# Mutating a minibinder against a FeeM domain protein

The target was the N-acyl amino acid synthase FeeM domain-containing protein from Photobacterium.

Target sequence: MNNETPLQYQRLSNHICLTEEDKLIAYNIRYQAYTSVGYIEQNDQELFSDFFDGKPNNITFLLKENDEPVATIRASILHRQHCWVDIPCKAGFEPEFAELEKQYDTIIEMGRLAVIPEKRGVEALAPLALFSCAYFALEKLGKTALVCAAGKKHKRFYERLGMTSQCGFAPRPNAAIDLTLMAKTCCLDTFIEKNHLDEATVRRLIPTLDEELLNQLLPMSQQQIA

Starting binder sequence: SKFLENVSKFVIELIAEFLQDYSGDDEVKEEIISYIENDDAEKLKELIKKILEEQGLKEELKLLNESKDMEEFFKKLFYELSFP

Structure prediction before any mutation:
């Protein structure tokens, strides 16, 4: 941190979308952001969601400023002991995932980052959303890697967050641009130190994972051994 | 710097590194930082425009031309570079 007091940090809170109402708010934020930049066409429902939003290993978050939703991100969770073998980017990076799965209990993909157009340029939102996913994974799911698929324009952003490229840029399934896989070990203390963050503020912004959600993310594994 | 006072060091360095990567010139980041430290918005804009034109970065060049000042440009470009 450059000694400036972040004006927006004291106004922020980060929430897990637990209800359909919460999820619809997140899908509307995606709609606003993505139509504003031409990624998707307008639609009558004013929502954007995809196949993975309906899967239990995908958790969506809302970042609020003064209780007004302003941003959203999705964590897609691959855990070695689950039946779930798919998250959005895995198909494009199977060799890299094979290596990560040797080292980590859990791999979390960060995706569907969206900020409402009125808040474009708010520099703190993306790092804080990424951090929430990291803390969530580190507390409950074992040794965890954070991953994201990134184009050439975005590589430096992820490198400044402490991530490193796992491969070269190449065409990937269902992607319009060449992508690499960015990855890092989830570590809250390292993230705070390297980004010069105020620990109390960061810990306040990490949402609490309750037992019901944890049980959803770690389903019964006994049936699948047979 | 005075003309980027509302742009954090994180954003400035990210954009400088982006431009250096595309230019292929190891001196670009230092040159950008120098112009910012010396409050030389005119030279900074000239350098960035040259890089964007030479590298065919049409969307970023359009963004530069449509921005009212360098602060607006840096904030809007940051959104594009951070938004996956």

All structures and binding changes here came from computational prediction, not measurement.

## Round 1

E17R+E60S+F78Y+F83N sent computed binding far below that of the starting baseline. Binder Glu17 had formed a salt bridge with target Arg160, so arginine probably brought repulsion. Binder Phe78 had touched target Glu123 and Phe157, and binder Phe83 target Leu113. The variant could not be placed reliably, and no single mutation could be blamed.

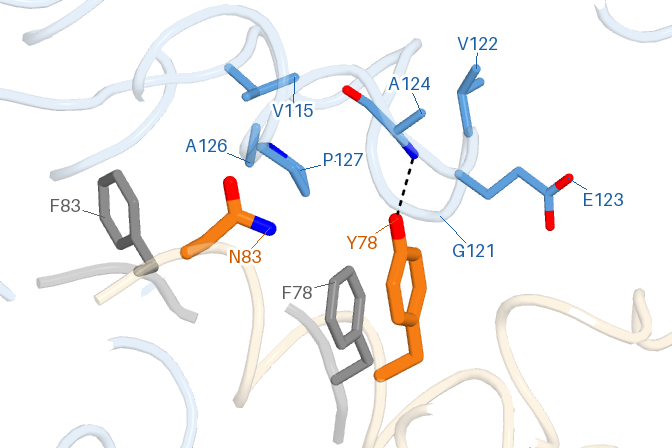
F83N and F78Y near target Val115, Glu123 and Ala126, with old side chains gray, new ones orange and target residues blue. These views use one predicted model apiece and draw its polar contacts as dashes; the description keeps to bonds found in a majority of the models.

## Round 2

With S8A+F10L+E17R+F78Y, computed binding dropped steeply. Besides repeating the charge reversal, this set shrank binder Phe10, which had rested on target Phe157 and Arg160, and removed the binder Ser8 hydroxyl that bonded to target Glu123. The new contacts were uncertain.

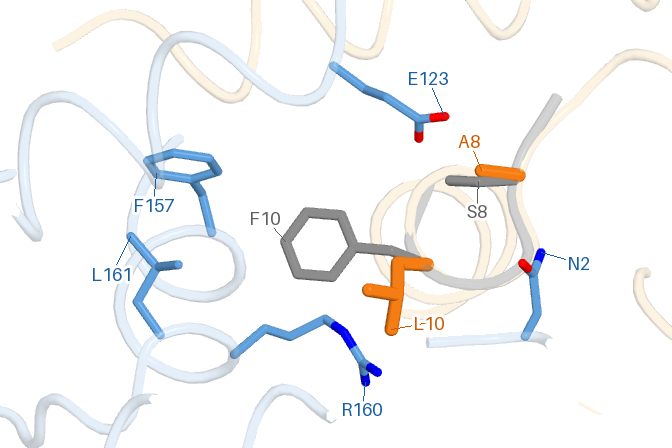
F10L and S8A, overlaid on the earlier pose, with target Glu123, Phe157 and Arg160.

## Round 3

Y22N left computed binding about the same and was not kept. Binder Tyr22 had leaned on target Lys152, whereas asparagine found no lasting partner, and binder Asp21 lost its packing against target Arg156. Those contacts apparently contributed little.

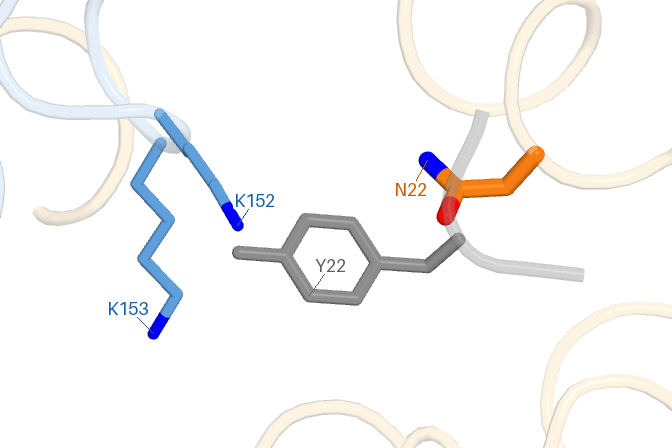
Y22N with target Lys152 and Lys153.

## Round 4

L14V+E60I lowered computed binding. Leu14, on binder helix 2, had nestled against target Arg156, Phe157 and Arg160, while binder Glu60 had no regular partner. Valine is shorter and less suited to helices, a plausible cause, though the variant's placement was unresolved.

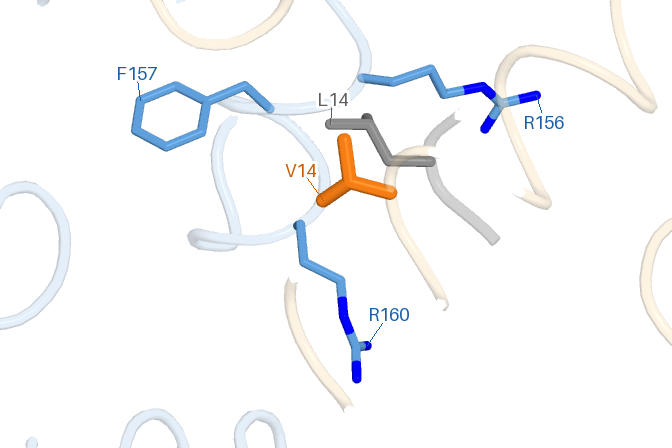
L14V with target Arg156, Phe157 and Arg160.

## Round 5

After S8P+L81A, computed binding went down. Proline could not reproduce binder Ser8's hydrogen bond to target Glu123, and alanine offered less surface than binder Leu81 had laid against target Lys153. Either might have mattered; no dependable complex emerged.

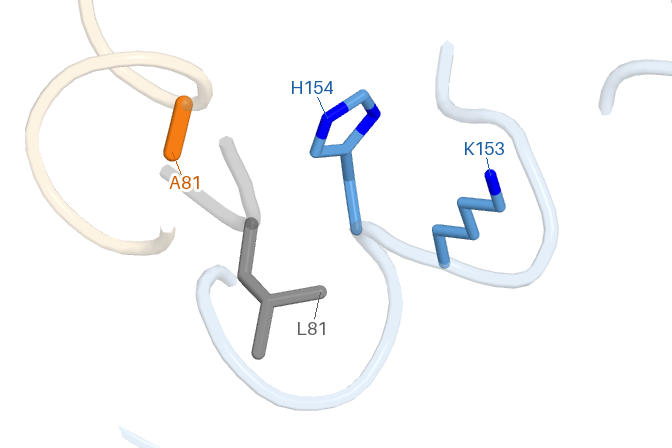
L81A, overlaid on the earlier pose, with target Lys153 and His154.

## Round 6

The set S8G+K9S+F10Y+E13Q reduced computed binding. Glutamine removed the charge that paired binder Glu13 with target Arg160, and tyrosine added a hydroxyl to the binder ring beside target Phe157. Both were possible causes, but the new arrangement was too uncertain to interpret.

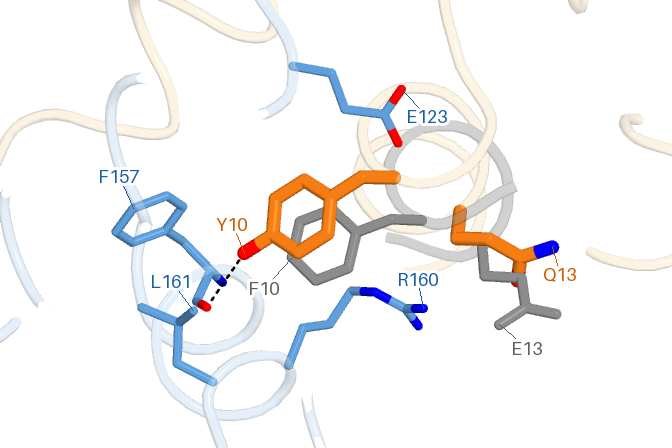
F10Y and E13Q with target Phe157, Arg160 and Leu161.

## Round 7

D21S+Y22G+L81S+F83W cut computed binding sharply. The serines gave up binder Asp21's salt bridge to target Arg156 and the leucine lying against target Lys153. Tryptophan may also have been too bulky near target Leu113, although no reliable structure was available to show this.

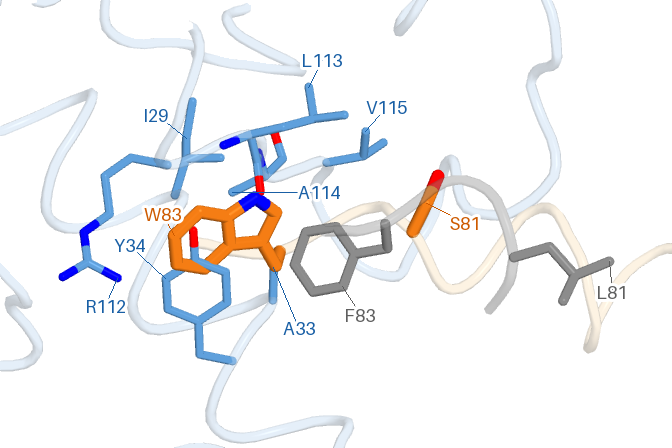
F83W and L81S, overlaid on the earlier pose, with target Ala33, Tyr34 and Leu113.

## Round 8

E80V raised computed binding and became the baseline. Glu80, on binder helix 6, had only grazed target Arg120 and His154. With valine the binder shifted, and the backbone at this position hydrogen-bonded to target Tyr39 and His154. Binder Lys75 also reached target Gly121. Since the new bonds used the backbone, the smaller, uncharged side chain probably helped by letting the helix settle differently.

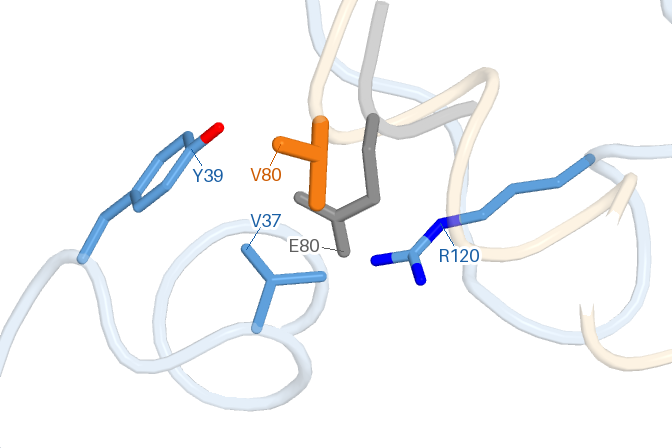
E80V with target Val37, Tyr39 and Arg120.

## Round 9

With F83V+P84S, computed binding rose greatly, and both mutations were carried forward. In the binder's tail, Phe83 had by now lain against target Ala33, Tyr34, Tyr39 and Ala114. Valine kept only the Tyr34 packing, along with a backbone hydrogen bond to target His154.

Binder Pro84 had scarcely reached the target. Serine made a backbone-to-backbone hydrogen bond with target Leu113, rested against His154 and hydrogen-bonded to Tyr158. Unlike proline, it has a backbone NH and a hydroxyl, which may explain the gain, though neither mutation was tested alone.

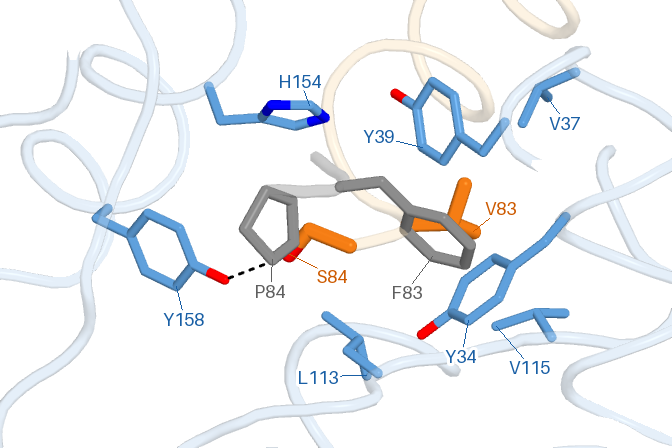
F83V and P84S with target Tyr34, Leu113, His154 and Tyr158.

## Round 10

F10E+F18N brought a large fall in computed binding. In the baseline, binder Phe10 had covered target Arg160 and Leu161, and binder Phe18 had met target Lys153. Polar replacements probably stripped helix 2 of useful hydrophobic surface, and the variant had no well-defined position.

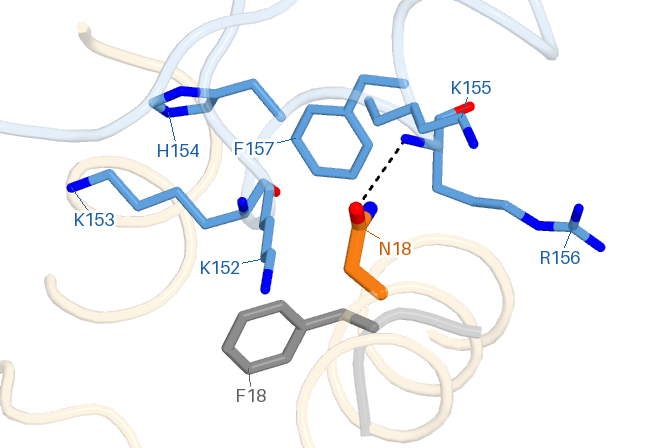
F18N with target Lys153, Arg156 and Phe157.

## Round 11

Under L14F+E17H+K75Y+Y79L, computed binding plunged. Binder Tyr79 had sat among target Ala33, Val37, Val115 and Arg120, hydrogen-bonding to the Val115 backbone, which a leucine side chain cannot do. The set also replaced binder Leu14 and Glu17, both partners of target Arg160. With placement uncertain, these effects could not be separated.

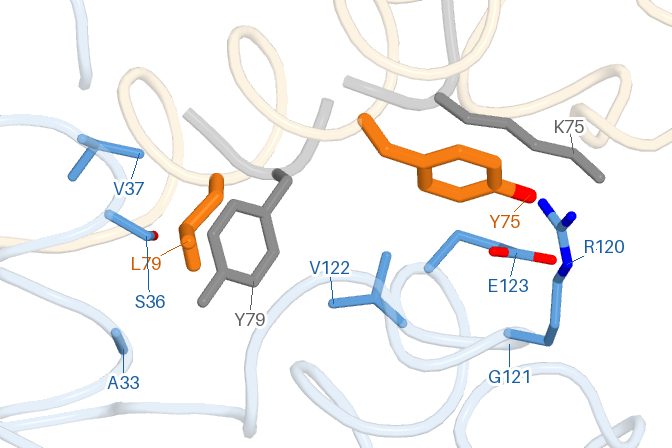
Y79L and K75Y with target Ala33, Val37, Arg120 and Gly121.

## Round 12

E59Y made no real difference to computed binding, so the baseline stood. Glu59, on binder helix 5, had lacked a consistent partner, while tyrosine touched target Val37 and hydrogen-bonded to the target Ser36 backbone. Why these additions did not help was unclear.

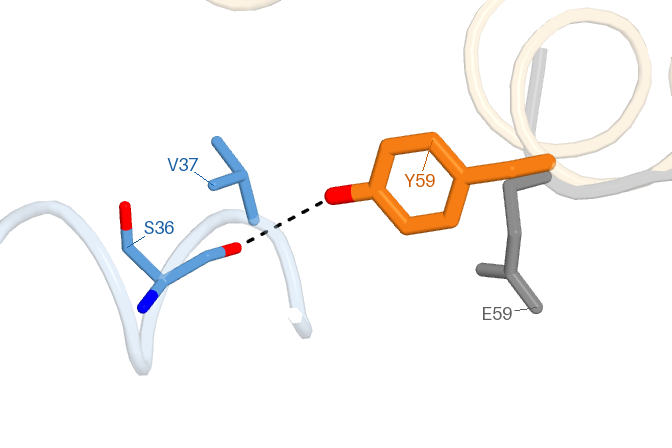
E59Y with target Ser36 and Val37.

## Round 13

After S82V, computed binding held roughly level, and the mutation was dropped. Both side chains touched target Phe157. Gains elsewhere, including a salt bridge from binder Glu17 to target Arg156, may have offset losses such as binder Ser8's hydrogen bonds to target Glu123.

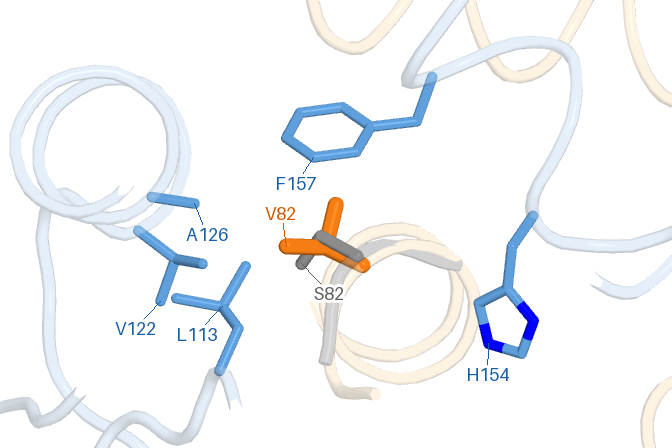
S82V with target Ala126, His154 and Phe157.

## Round 14

V11T+L14Q+E17W+V83Y drove computed binding far down. The binder's Leu14 site became polar, its Glu17 salt bridge to target Arg160 was removed, and a large ring replaced the valine beside target Tyr34. Any of these could have hurt, and the new contacts remained undefined.

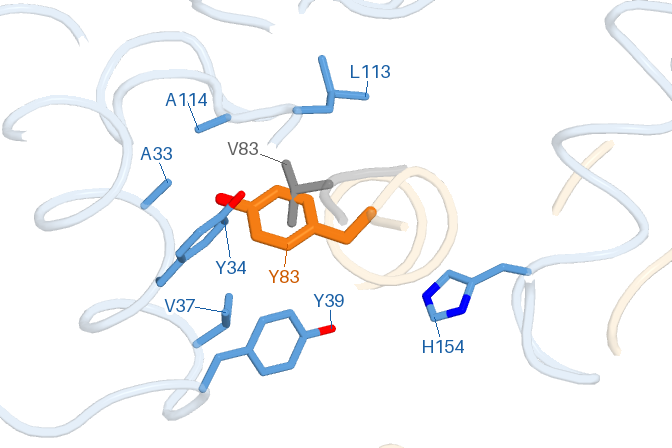
V83Y with target Tyr34, Tyr39 and His154.

## Round 15

With V11A+E27K+F78S+S82T, computed binding went up, and all four mutations joined the baseline. Binder Thr82 kept serine's contact with target Phe157 and added Ala126, plausibly through its extra methyl group. Binder Val11 and Phe78 had both touched target Glu123, but their smaller replacements made no persistent target contact, nor did binder Lys27.

Elsewhere, binder Phe10 regained target Phe157 and binder Lys9 reached target His196, while binder Ser8 let go of target Glu123. Trimming side chains may have allowed a better fit, but no mutation could be credited individually.

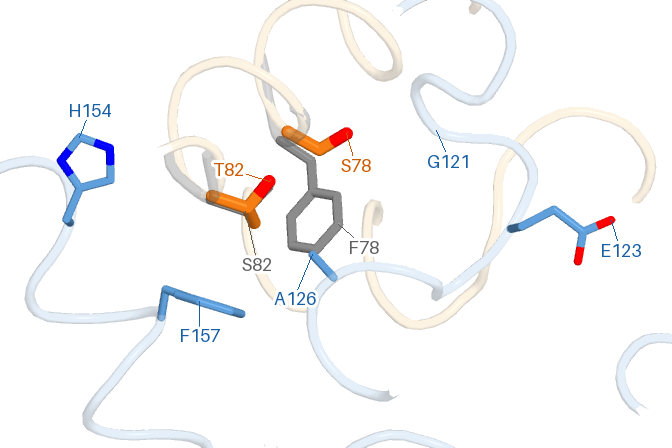
S82T and F78S with target Glu123, Ala126 and Phe157.

## Round 16

E13N+S78L+Y79S+L81Q produced a steep decline in computed binding. Binder Ser79 lost tyrosine's broad packing and its bond to target Val115, merely brushing Gly121. Binder Asn13 lost the salt bridge to target Arg160, and binder Gln81 left target Lys153. The binder shifted, and new contacts, such as its Leu78 against target Pro127, apparently did not compensate.

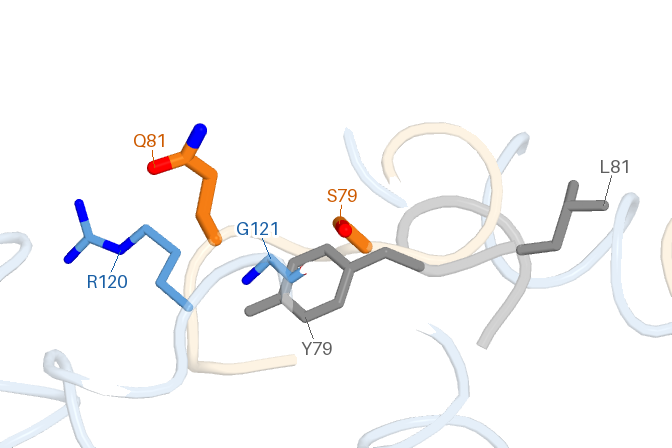
Y79S and L81Q with target Arg120 and Gly121, the old binder overlaid on the new pose.

## The final design and what the predictions favored

The best design came from round 15 and carried V11A+E27K+F78S+E80V+S82T+F83V+P84S. Its computed binding was far above the start's, and its interface was predicted with confidence.

Final binder sequence: SKFLENVSKFAIELIAEFLQDYSGDDKVKEEIISYIENDDAEKLKELIKKILEEQGLKEELKLLNESKDMEEFFKKLSYVLTVS

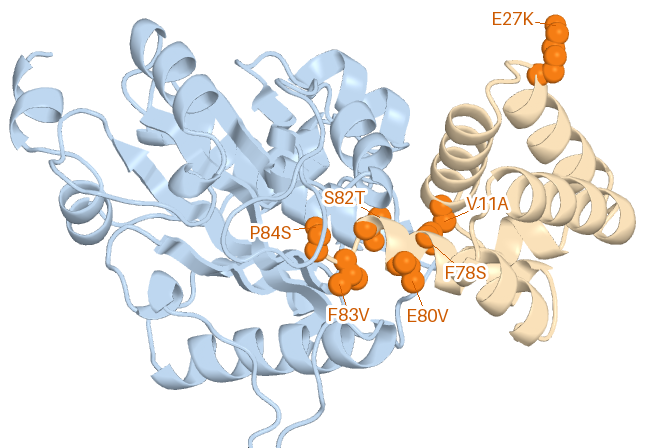
The final complex, with the target pale blue, the binder pale orange and side chains that differ from the start as orange spheres.

On binder helix 2, the predictions favored hydrophobic Phe10 and Leu14 against target Phe157, and binder Phe18 against target Lys153. Alongside them, the binder's acidic Glu13, Glu17 and Asp21 paired with the target's Arg160 or Arg156.

At the binder's C-terminal end, they favored Tyr79, whose ring and hydroxyl engaged target Val115, and a leucine at 81 beside target Lys153. Compact binder residues completed the fit: Val80, Val83 and Ser84 offered backbone hydrogen bonds to the target's Tyr39, Leu113 and His154 region, while binder position 82 accepted serine, valine or threonine.

The changes to avoid were removing the helix 2 acids, making binder positions 10, 14 or 18 polar, shrinking binder Tyr79 or Leu81, and enlarging binder residue 83. Each appeared only alongside other mutations, so these cautions remained inferences.